Side-chain replacements in a minibinder against a bacterial recombinase

The target is a bacterial resolvase/invertase-type recombinase catalytic domain-containing protein.

Target sequence: MKAYFYCRVAHDDSFSLEQQAAKLRRYAEQAGYTIVGVAAEHGSGLTLDRPALQELTEAVLAGKVDVVLVNSLDRLGRDWGMTKQYIDLLTEHKVKLLCVRERMMIDSSSFSPFFT

Starting binder sequence: QRESLSDRVDEAEARGDYLEAIRLLAYIMLQFFKGYAEANGIPLDSEEGKRRFNALLAQFQRVAKEYPVDVSNAELERLFRALMEEVKAQ

Computed backbone of the complex, before any changes:
């Protein structure tokens, strides 16, 4: 499976971004995923207008991604309406959201556990 | 100004406050569940709502048991249900 990482913090905290990416990399390597990209940024969780999220979106639209990995559910955004909008976009392109802390695989109409 | 709940989980884990980390994890999962159910038109008191809640509770219990703290599934269920009521009141 082709995995793309997304990492976000609200404020300038490069250490937290590095820790998110490191956790995602450890999981993806253990699961045997092919890492096809990493998008990391400082940005508000109250908007989808974020440059690194747009890079991820372009990869999704190009059919290069099977799963998007985030460390936790709220890394995509803190507003559920906007977060749902993004999950719907992923689902349209047969891409699922994997939340590593929660061990949950999510699309528009379902959530299910995954186990290591 | 509040940081993300995931940052607060990371901070609680780093200081060894695993019960607080588990409580915050429950909040993250329950806020997702409330929004997910609303977006899919699933009444929380319906059979489908109860079934999906129970699946989420089971996942919370599995993940919480990965923490180095001795809590029972019964204690985790009581916590999860109490926090669900708090989330619903928001």
């Amino acid at each position: 499976m082709k995995a793309y990482f997304y990492c976000r913090v609200a404020h300038d905290d490069s250490f937290s971004l590095e820790q998110q990416a490191a956790k995602l990399r450890r999981y993806a390597e253990q699961a045997g995923y092919t890492i096809v990209g990493v998008a990391a940024e400082h940005g508000s969780g109250l908007t989808l207008d974020r440059p690194a999220l747009q890079e991820l979106t372009e990869a999704v639209l190009a059919g290069k991604v099977d799963v998007v990995l985030v460390n936790s559910l709220d890394r995509l955004g803190r507003d559920w309406g906007m977060t749902k909008q993004y999950i719907d976009l992923l689902t349209e392109h047969k891409v699922k959201l994997l939340c590593v802390r929660e061990r949950m695989m999510i699309d528009s109409s379902s959530f299910s556990p995954f186990f290591t | 100004q509040r940081e993300s709940l995931s940052d607060r989980v990371d901070e609680a884990e780093a200081r060894g406050d695993y019960l607080e980390a588990i409580r915050l994890l429950a909040y993250i999962m329950l806020q997702f569940f409330k929004g997910y159910a609303e977006a899919n038109g699933i009444p929380l008191d319906s059979e489908e709502g109860k079934r999906r809640f129970n699946a989420l509770l089971a996942q919370f219990q599995r993940v919480a048991k990965e923490y180095p703290v001795d809590v029972s599934n019964a204690e985790l269920e009581r916590l999860f249900r109490a926090l669900m009521e708090e989330v619903k009141a928001q």

Every structure and every effect on binding described here is a computed prediction, not a measurement.

1. Should we expect Phe32Met, in the binder's second helix, to leave binding intact, or change it? Prediction: leave it about intact. Phe32 rests against a hydrophobic patch formed by the target's Leu73, Trp80, Met104, Ile106 and Phe111. Methionine loses Trp80 and Met104 but keeps the rest, which apparently suffices here. The starting design remains the best so far.

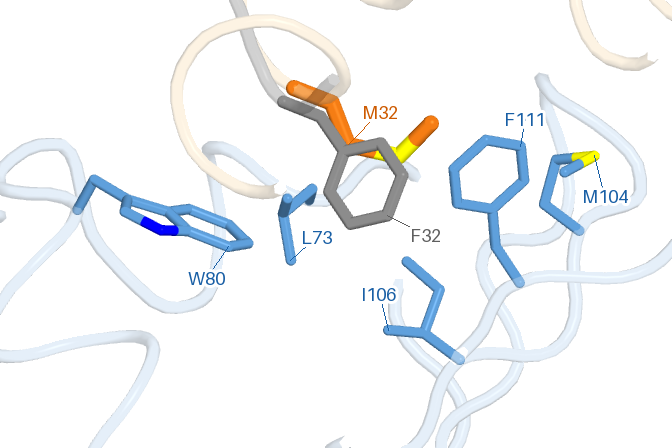
Phe32Met beside target Leu73, Trp80, Met104, Ile106 and Phe111, with the old side chain gray, the new one orange and target residues blue. These views use one predicted model apiece and draw its polar contacts as dashes; the discussion ignores those that don't recur across predictions.

2. What does Glu66Leu, in the third helix, do to the binder's affinity? Prediction: it lowers it sharply. Glu66 forms a salt bridge with target Arg103, which uncharged leucine cannot do. That loss is a plausible cause, although the variant cannot be placed reliably on the target, so its contacts are unknown.

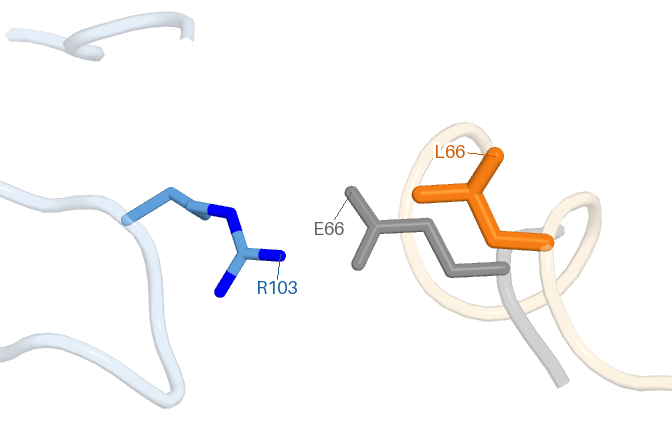
Glu66Leu near target Arg103, with the variant laid onto the earlier design's pose.

3. True or false: relative to the best design so far, Phe32Val with Gln59Asn would favor binding. Prediction: false; binding is essentially unaffected. Within the target's hydrophobic patch, valine reaches only Leu73 and Met104. In the binder's third helix, the shorter Asn59 still touches target Pro113 and hydrogen-bonds to the backbone of Glu102, but no longer to that of Arg103. New contacts, such as binder Tyr36 against target Ile106, may compensate. Neither replacement is kept.

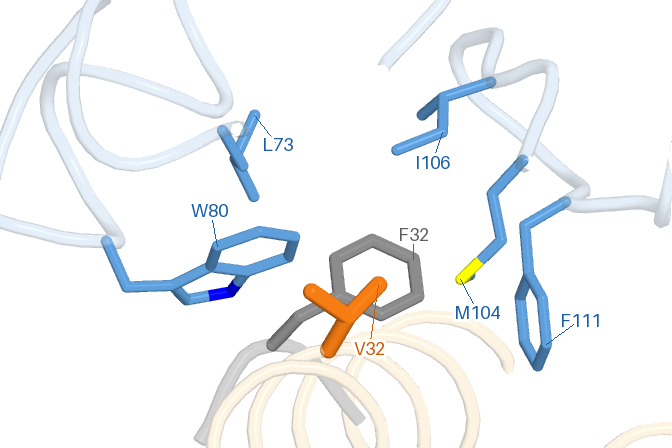
Phe32Val beside target Leu73, Trp80, Met104, Ile106 and Phe111.

4. Claim: the Ser4Met variant binds better than the best design so far. Agree or disagree? Prediction: agree, it binds better. Ser4, in the binder's opening loop, only grazes target Asp74 and Arg75. Methionine lies against both and extends to target Arg8, Val9 and Ala10. The longer, nonpolar side chain probably helps by burying surface that serine leaves open. Ser4Met is carried forward.

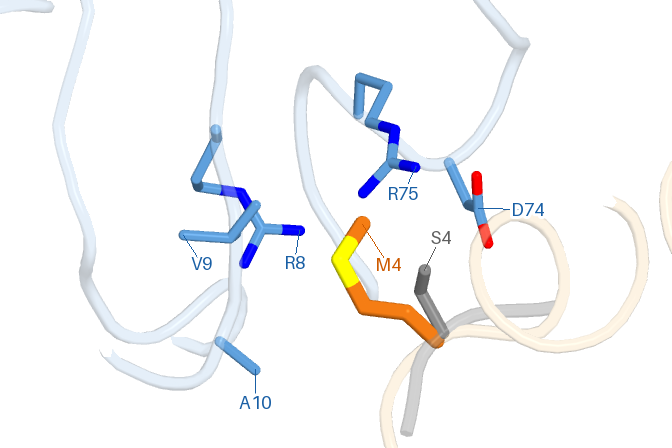
Ser4Met beside target Arg8, Val9, Ala10, Asp74 and Arg75.

5. Should we expect Glu13Ala with Leu25Tyr to leave binding intact, or change it? Prediction: change it, much for the worse. Glu13, in the first helix, forms a salt bridge with target Arg101, while Leu25, in the second, sits against target Arg101 and Glu102. Alanine removes the charge and tyrosine may crowd the site. With no dependable model of this complex, and both replacements made together, neither can be singled out.

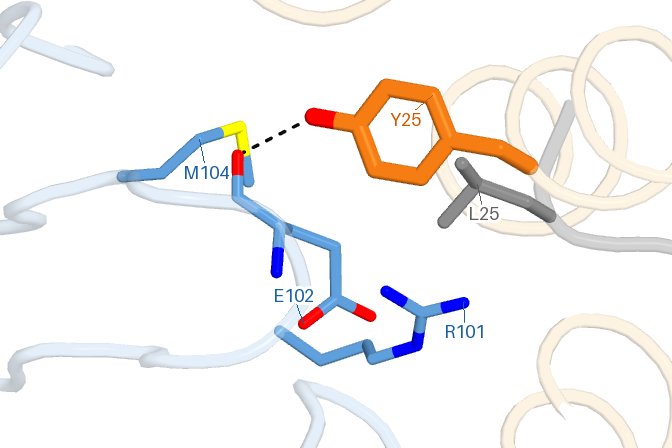
Leu25Tyr near target Arg101, Glu102 and Met104.

6. What does Glu66Trp do to affinity for the target? Prediction: it lowers it greatly. Tryptophan lies against target Arg103, but the salt bridge is gone. Since leucine also fares badly here, the likely requirement is a negative charge, for which nonpolar contact is a poor substitute.

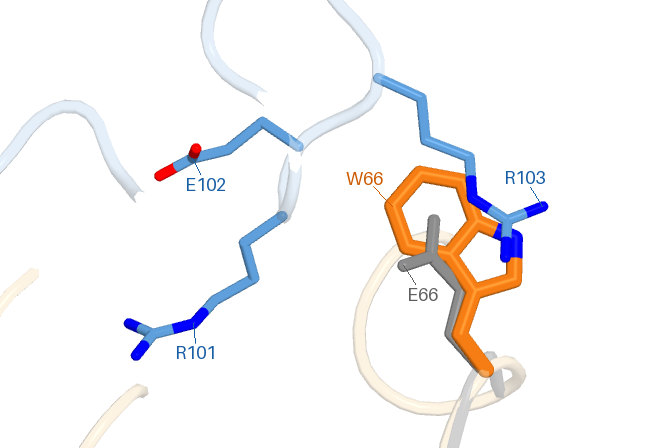
Glu66Trp near target Arg101, Glu102 and Arg103, with the old binder laid onto the new pose.

7. True or false: Ser6Glu with Asp7Gln, both in the first helix, would favor binding. Prediction: false; they strongly disfavor it. Ser6 hydrogen-bonds to target Asp74 and Arg75. Glutamate gains a salt bridge to Arg75 and a hydrogen bond to target Asn71, but brings its charge close to the negative Asp74. Meanwhile Gln7 loses the aspartate's salt bridge to Arg75, and binder Asp10 loses its own. Repulsion and lost charge pairs could both contribute.

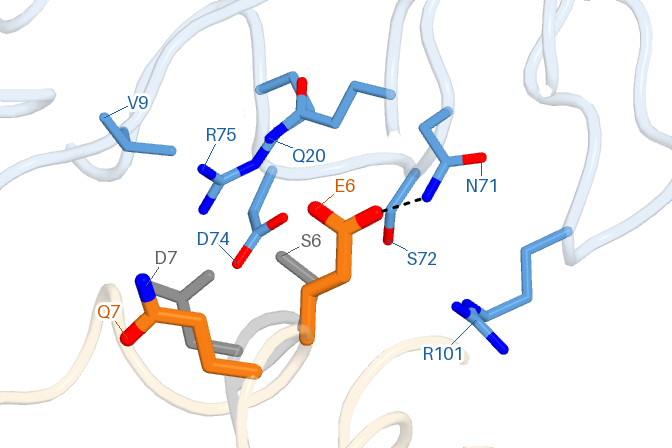
Ser6Glu and Asp7Gln among target residues including Asn71, Ser72, Asp74 and Arg75.

8. Claim: Tyr36Arg, in the second helix, makes a better binder. Agree or disagree? Prediction: disagree; it binds far worse. Tyr36 nestles against target Ile106, Ser109, Ser110 and Phe111 and hydrogen-bonds to the target backbone from Asp107 through Ser110. With arginine the binder docks differently, and the new side chain merely brushes target Met105. A rigid ring with a polar tip seems to anchor this region as a flexible, charged chain cannot.

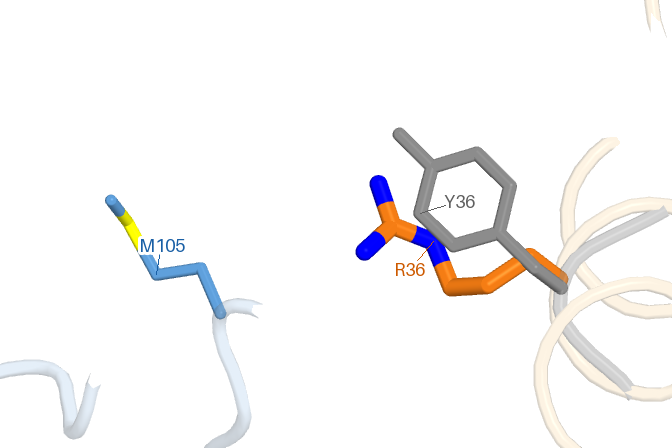
Tyr36Arg near target Met105, with the old binder laid onto the new pose.

9. Should we expect Ser6Gly with Phe32Met to preserve binding, or change it? Prediction: change it, much for the worse. Glycine makes backbone hydrogen bonds to target Asp74 and Arg101, but lacks serine's side-chain bonds to Asp74 and Arg75. Met32 gives up target Met104 and Ile106 while gaining Asp74. Phe32Met alone is neutral in the starting design, so suspicion falls on glycine, which also tends to loosen helices, but Ser6Gly is not tested alone.

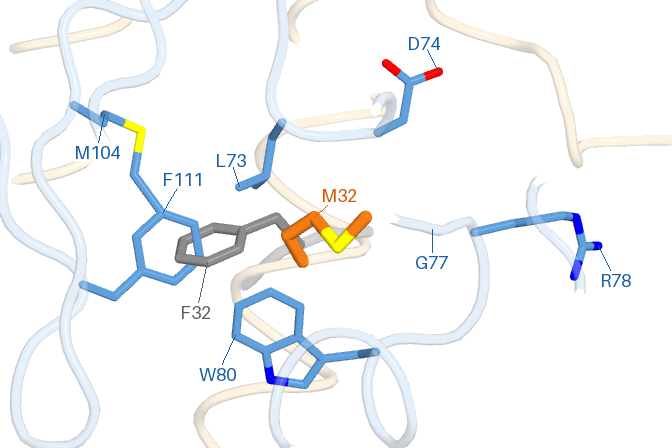
Phe32Met among target residues including Leu73, Asp74, Trp80, Met104 and Phe111.

10. What do Phe32Ile and Gly35Val together do to affinity? Prediction: they lower it substantially. Of the ring's target partners, isoleucine retains only Leu73 and Phe111. A turn along the same helix, Val35 presses against target Trp80, which glycine hardly reaches. Thinner packing at binder position 32 or crowding at 35 might be responsible; this variant cannot separate them.

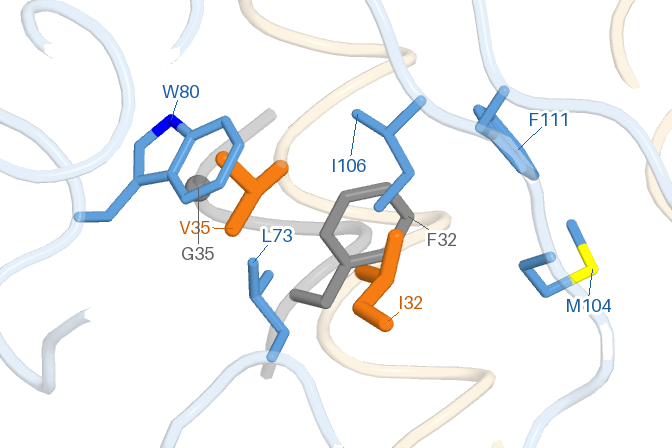
Phe32Ile and Gly35Val beside target Leu73, Trp80, Met104, Ile106 and Phe111.

11. True or false: relative to the best design so far, Gln1Ser with Ala37Ser would favor binding. Prediction: true. Neither position, in the opening loop and second helix respectively, holds a lasting contact with the target before or after. Nearby, binder Tyr36 trades packing against target Ser109 for Lys84, and binder Asn40 gains a hydrogen bond to that lysine. An indirect adjustment is possible, but the contacts give no clear explanation. Both replacements are carried forward.

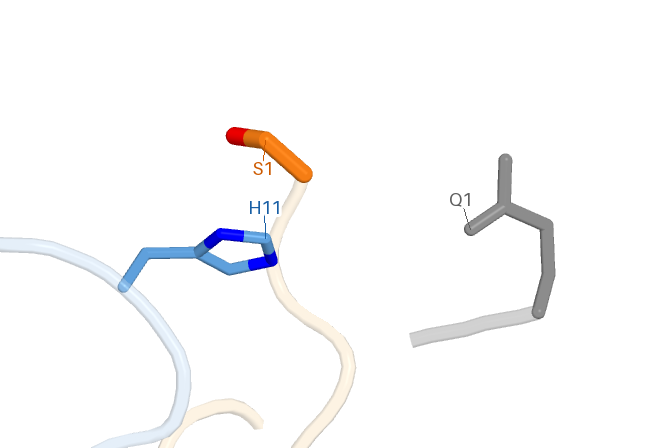
Gln1Ser near target His11, with the old binder laid onto the new pose.

12. Claim: Ser1His improves on the best design so far. Agree or disagree? Prediction: disagree; binding is about equal. Neither serine nor histidine settles against the target, as might be expected at a loose chain end. Ser1 stays.

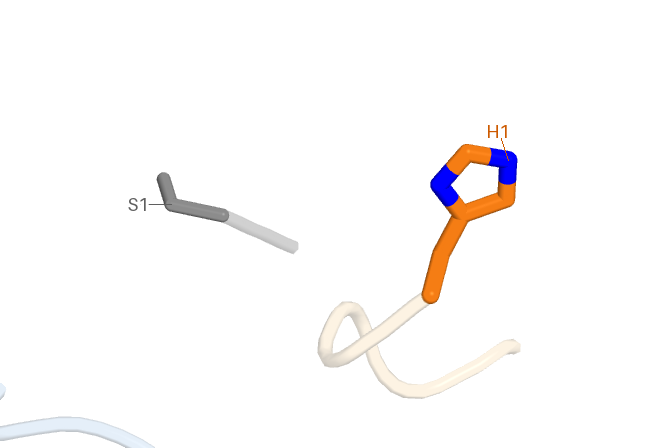
Ser1His, with the old binder laid onto the new pose and no target residue close enough to draw.

13. Should we expect Ser6Ala with Asn40His to leave binding intact, or change it? Prediction: change it, greatly for the worse. Alanine keeps a backbone bond to target Asp74 and touches Arg75, but has no hydroxyl to bond with either. In the second helix, His40 still bonds to the backbone of target Ser108 but loses Lys84. Either loss may matter. Every variant lacking binder Ser6 fares badly, though each carries another replacement too.

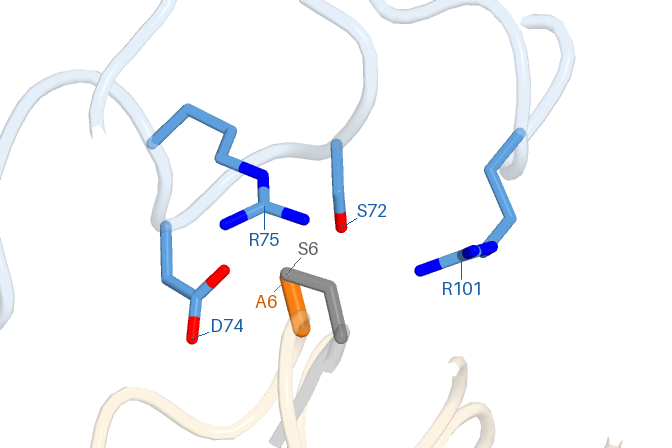
Ser6Ala beside target Ser72, Asp74, Arg75 and Arg101.

14. What does Phe32Leu do to the binder's affinity? Prediction: it lowers it sharply. Leucine keeps target Trp80, Ile106 and Phe111 but loses Leu73 and Met104. Binder Ile28 also leaves Leu73, and binder Glu13 loses its salt bridge to target Arg101. Size alone is no explanation, since smaller valine is tolerated in variant 3. Losing Leu73 may matter, as both methionine and valine retain it, but their neutral outcomes come from an earlier design.

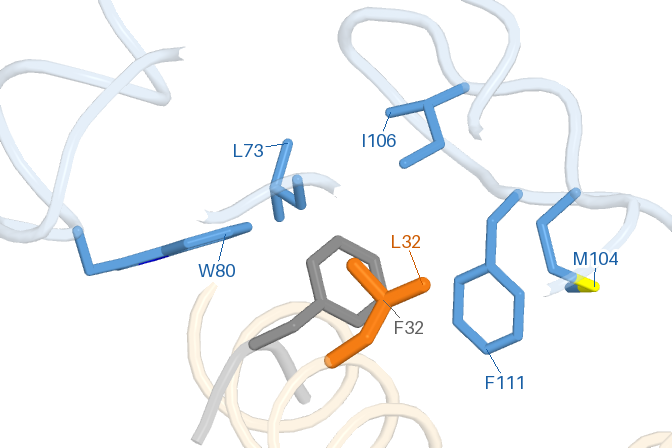
Phe32Leu beside target Leu73, Trp80, Met104, Ile106 and Phe111.

15. True or false: Phe32Tyr would favor binding. Prediction: false; it strongly disfavors it. Tyrosine hydrogen-bonds to the backbone of target Gly77 and Arg78 and gains contact with Asp74, Asp79 and Thr83, while leaving Met104 and Ile106. The hydroxyl appears to draw the ring toward polar partners, and the new bonds may not repay the lost hydrophobic packing.

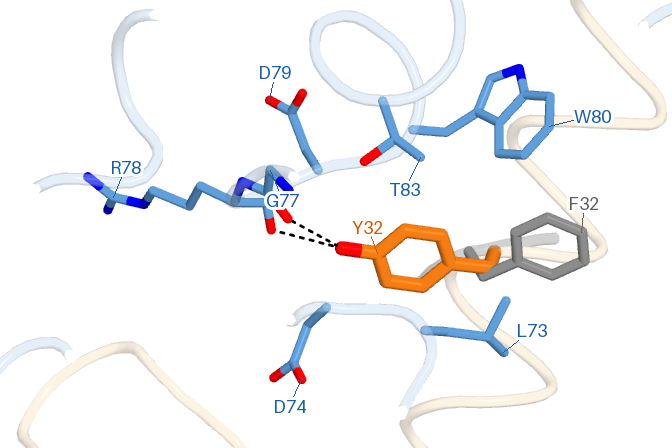
Phe32Tyr among target Leu73, Asp74, Gly77, Arg78, Asp79, Trp80 and Thr83.

16. Claim: Gln31Asn, in the second helix, makes a better binder. Agree or disagree? Prediction: disagree; it is about equal. Both amides only skim target Trp80, so shortening the side chain presumably gives up little. Gln31 stays.

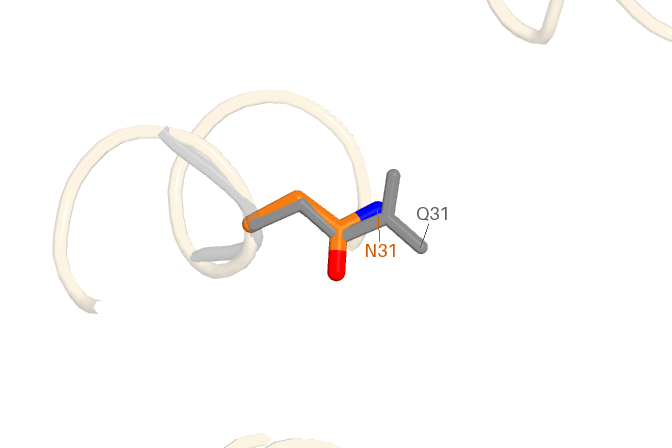
Gln31Asn, with no target residue close enough to draw.

17. Should we expect Val63Glu, in the third helix, to preserve binding, or change it? Prediction: change it, much for the worse. Valine fits against target Glu102 and Arg103. Glutamate might seem a good partner for the arginine, but it would also put negative charge near target Glu102 and binder Glu66. Repulsion is only an inference, because the variant yields no trustworthy bound arrangement.

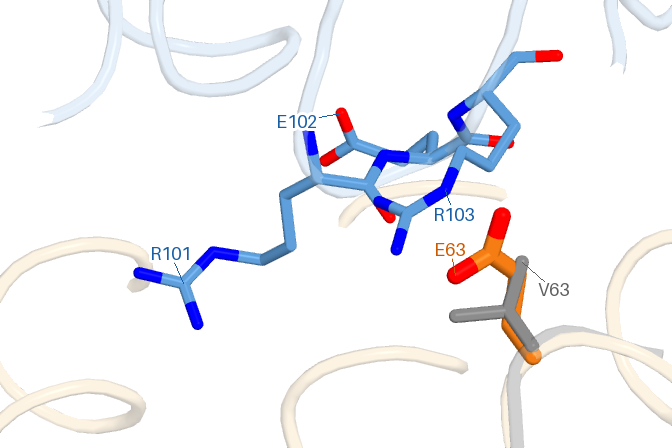
Val63Glu near target Arg101, Glu102 and Arg103, with the variant laid onto the earlier design's pose.

18. What do Phe32Ile and Phe33Leu, neighbors in the second helix, do to affinity? Prediction: they lower it greatly. Ile32 keeps target Leu73, Ile106 and Phe111 but loses Trp80 and Met104, while Leu33 still touches Phe111. Methionine keeps the same partners as Ile32 without penalty in variant 1, so those contacts alone do not explain the drop. Removing both rings together may be costly.

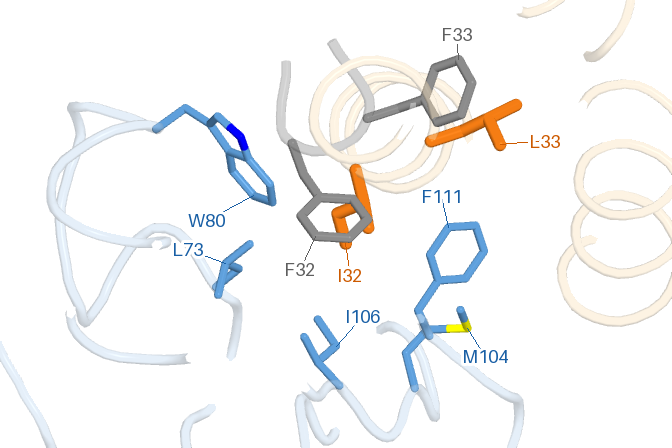
Phe32Ile and Phe33Leu beside target Leu73, Trp80, Met104, Ile106 and Phe111.

The best design overall is variant 11, which carries Gln1Ser, Ser4Met and Ala37Ser. It is predicted to bind far better than the starting design, and its interface is modelled with confidence.

Final binder sequence: SREMLSDRVDEAEARGDYLEAIRLLAYIMLQFFKGYSEANGIPLDSEEGKRRFNALLAQFQRVAKEYPVDVSNAELERLFRALMEEVKAQ

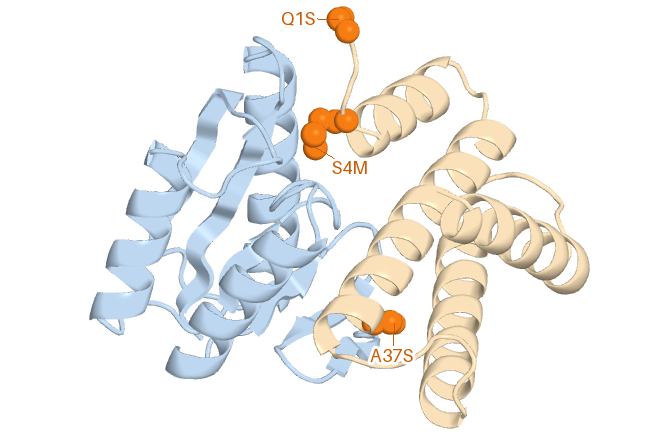
The whole final complex, with the target pale blue, the binder pale orange and the side chains that differ from the start as orange spheres.

What, then, does this target want from a binder? Near the start of the chain, the predictions favor a long nonpolar side chain at position 4, where methionine covers target Arg8, Asp74 and Arg75. They also appear to favor a small hydroxyl at position 6 and acids at 7, 10 and 13 to pair with target Arg75 and Arg101, though that evidence comes from contacts and paired replacements.

In the second helix, the predictions favor Tyr36, which combines packing with hydrogen bonds to the target backbone, and Phe32, which spans the target's hydrophobic patch around Leu73, Trp80 and Phe111. Methionine and valine are tolerated at 32 in some settings, but nothing tried improves on phenylalanine. In the third helix, they favor a compact nonpolar residue at 63 and a negative charge at 66, facing target Arg103. Binder positions 1 and 31 show some freedom, and Ser37 is supported only together with Ser1.

The predictions argue against leucine or tyrosine at binder position 32, arginine at 36, glutamate at 63 and hydrophobic residues at 66. Less directly, they also warn against giving up Ser6 or placing an acid beside target Asp74.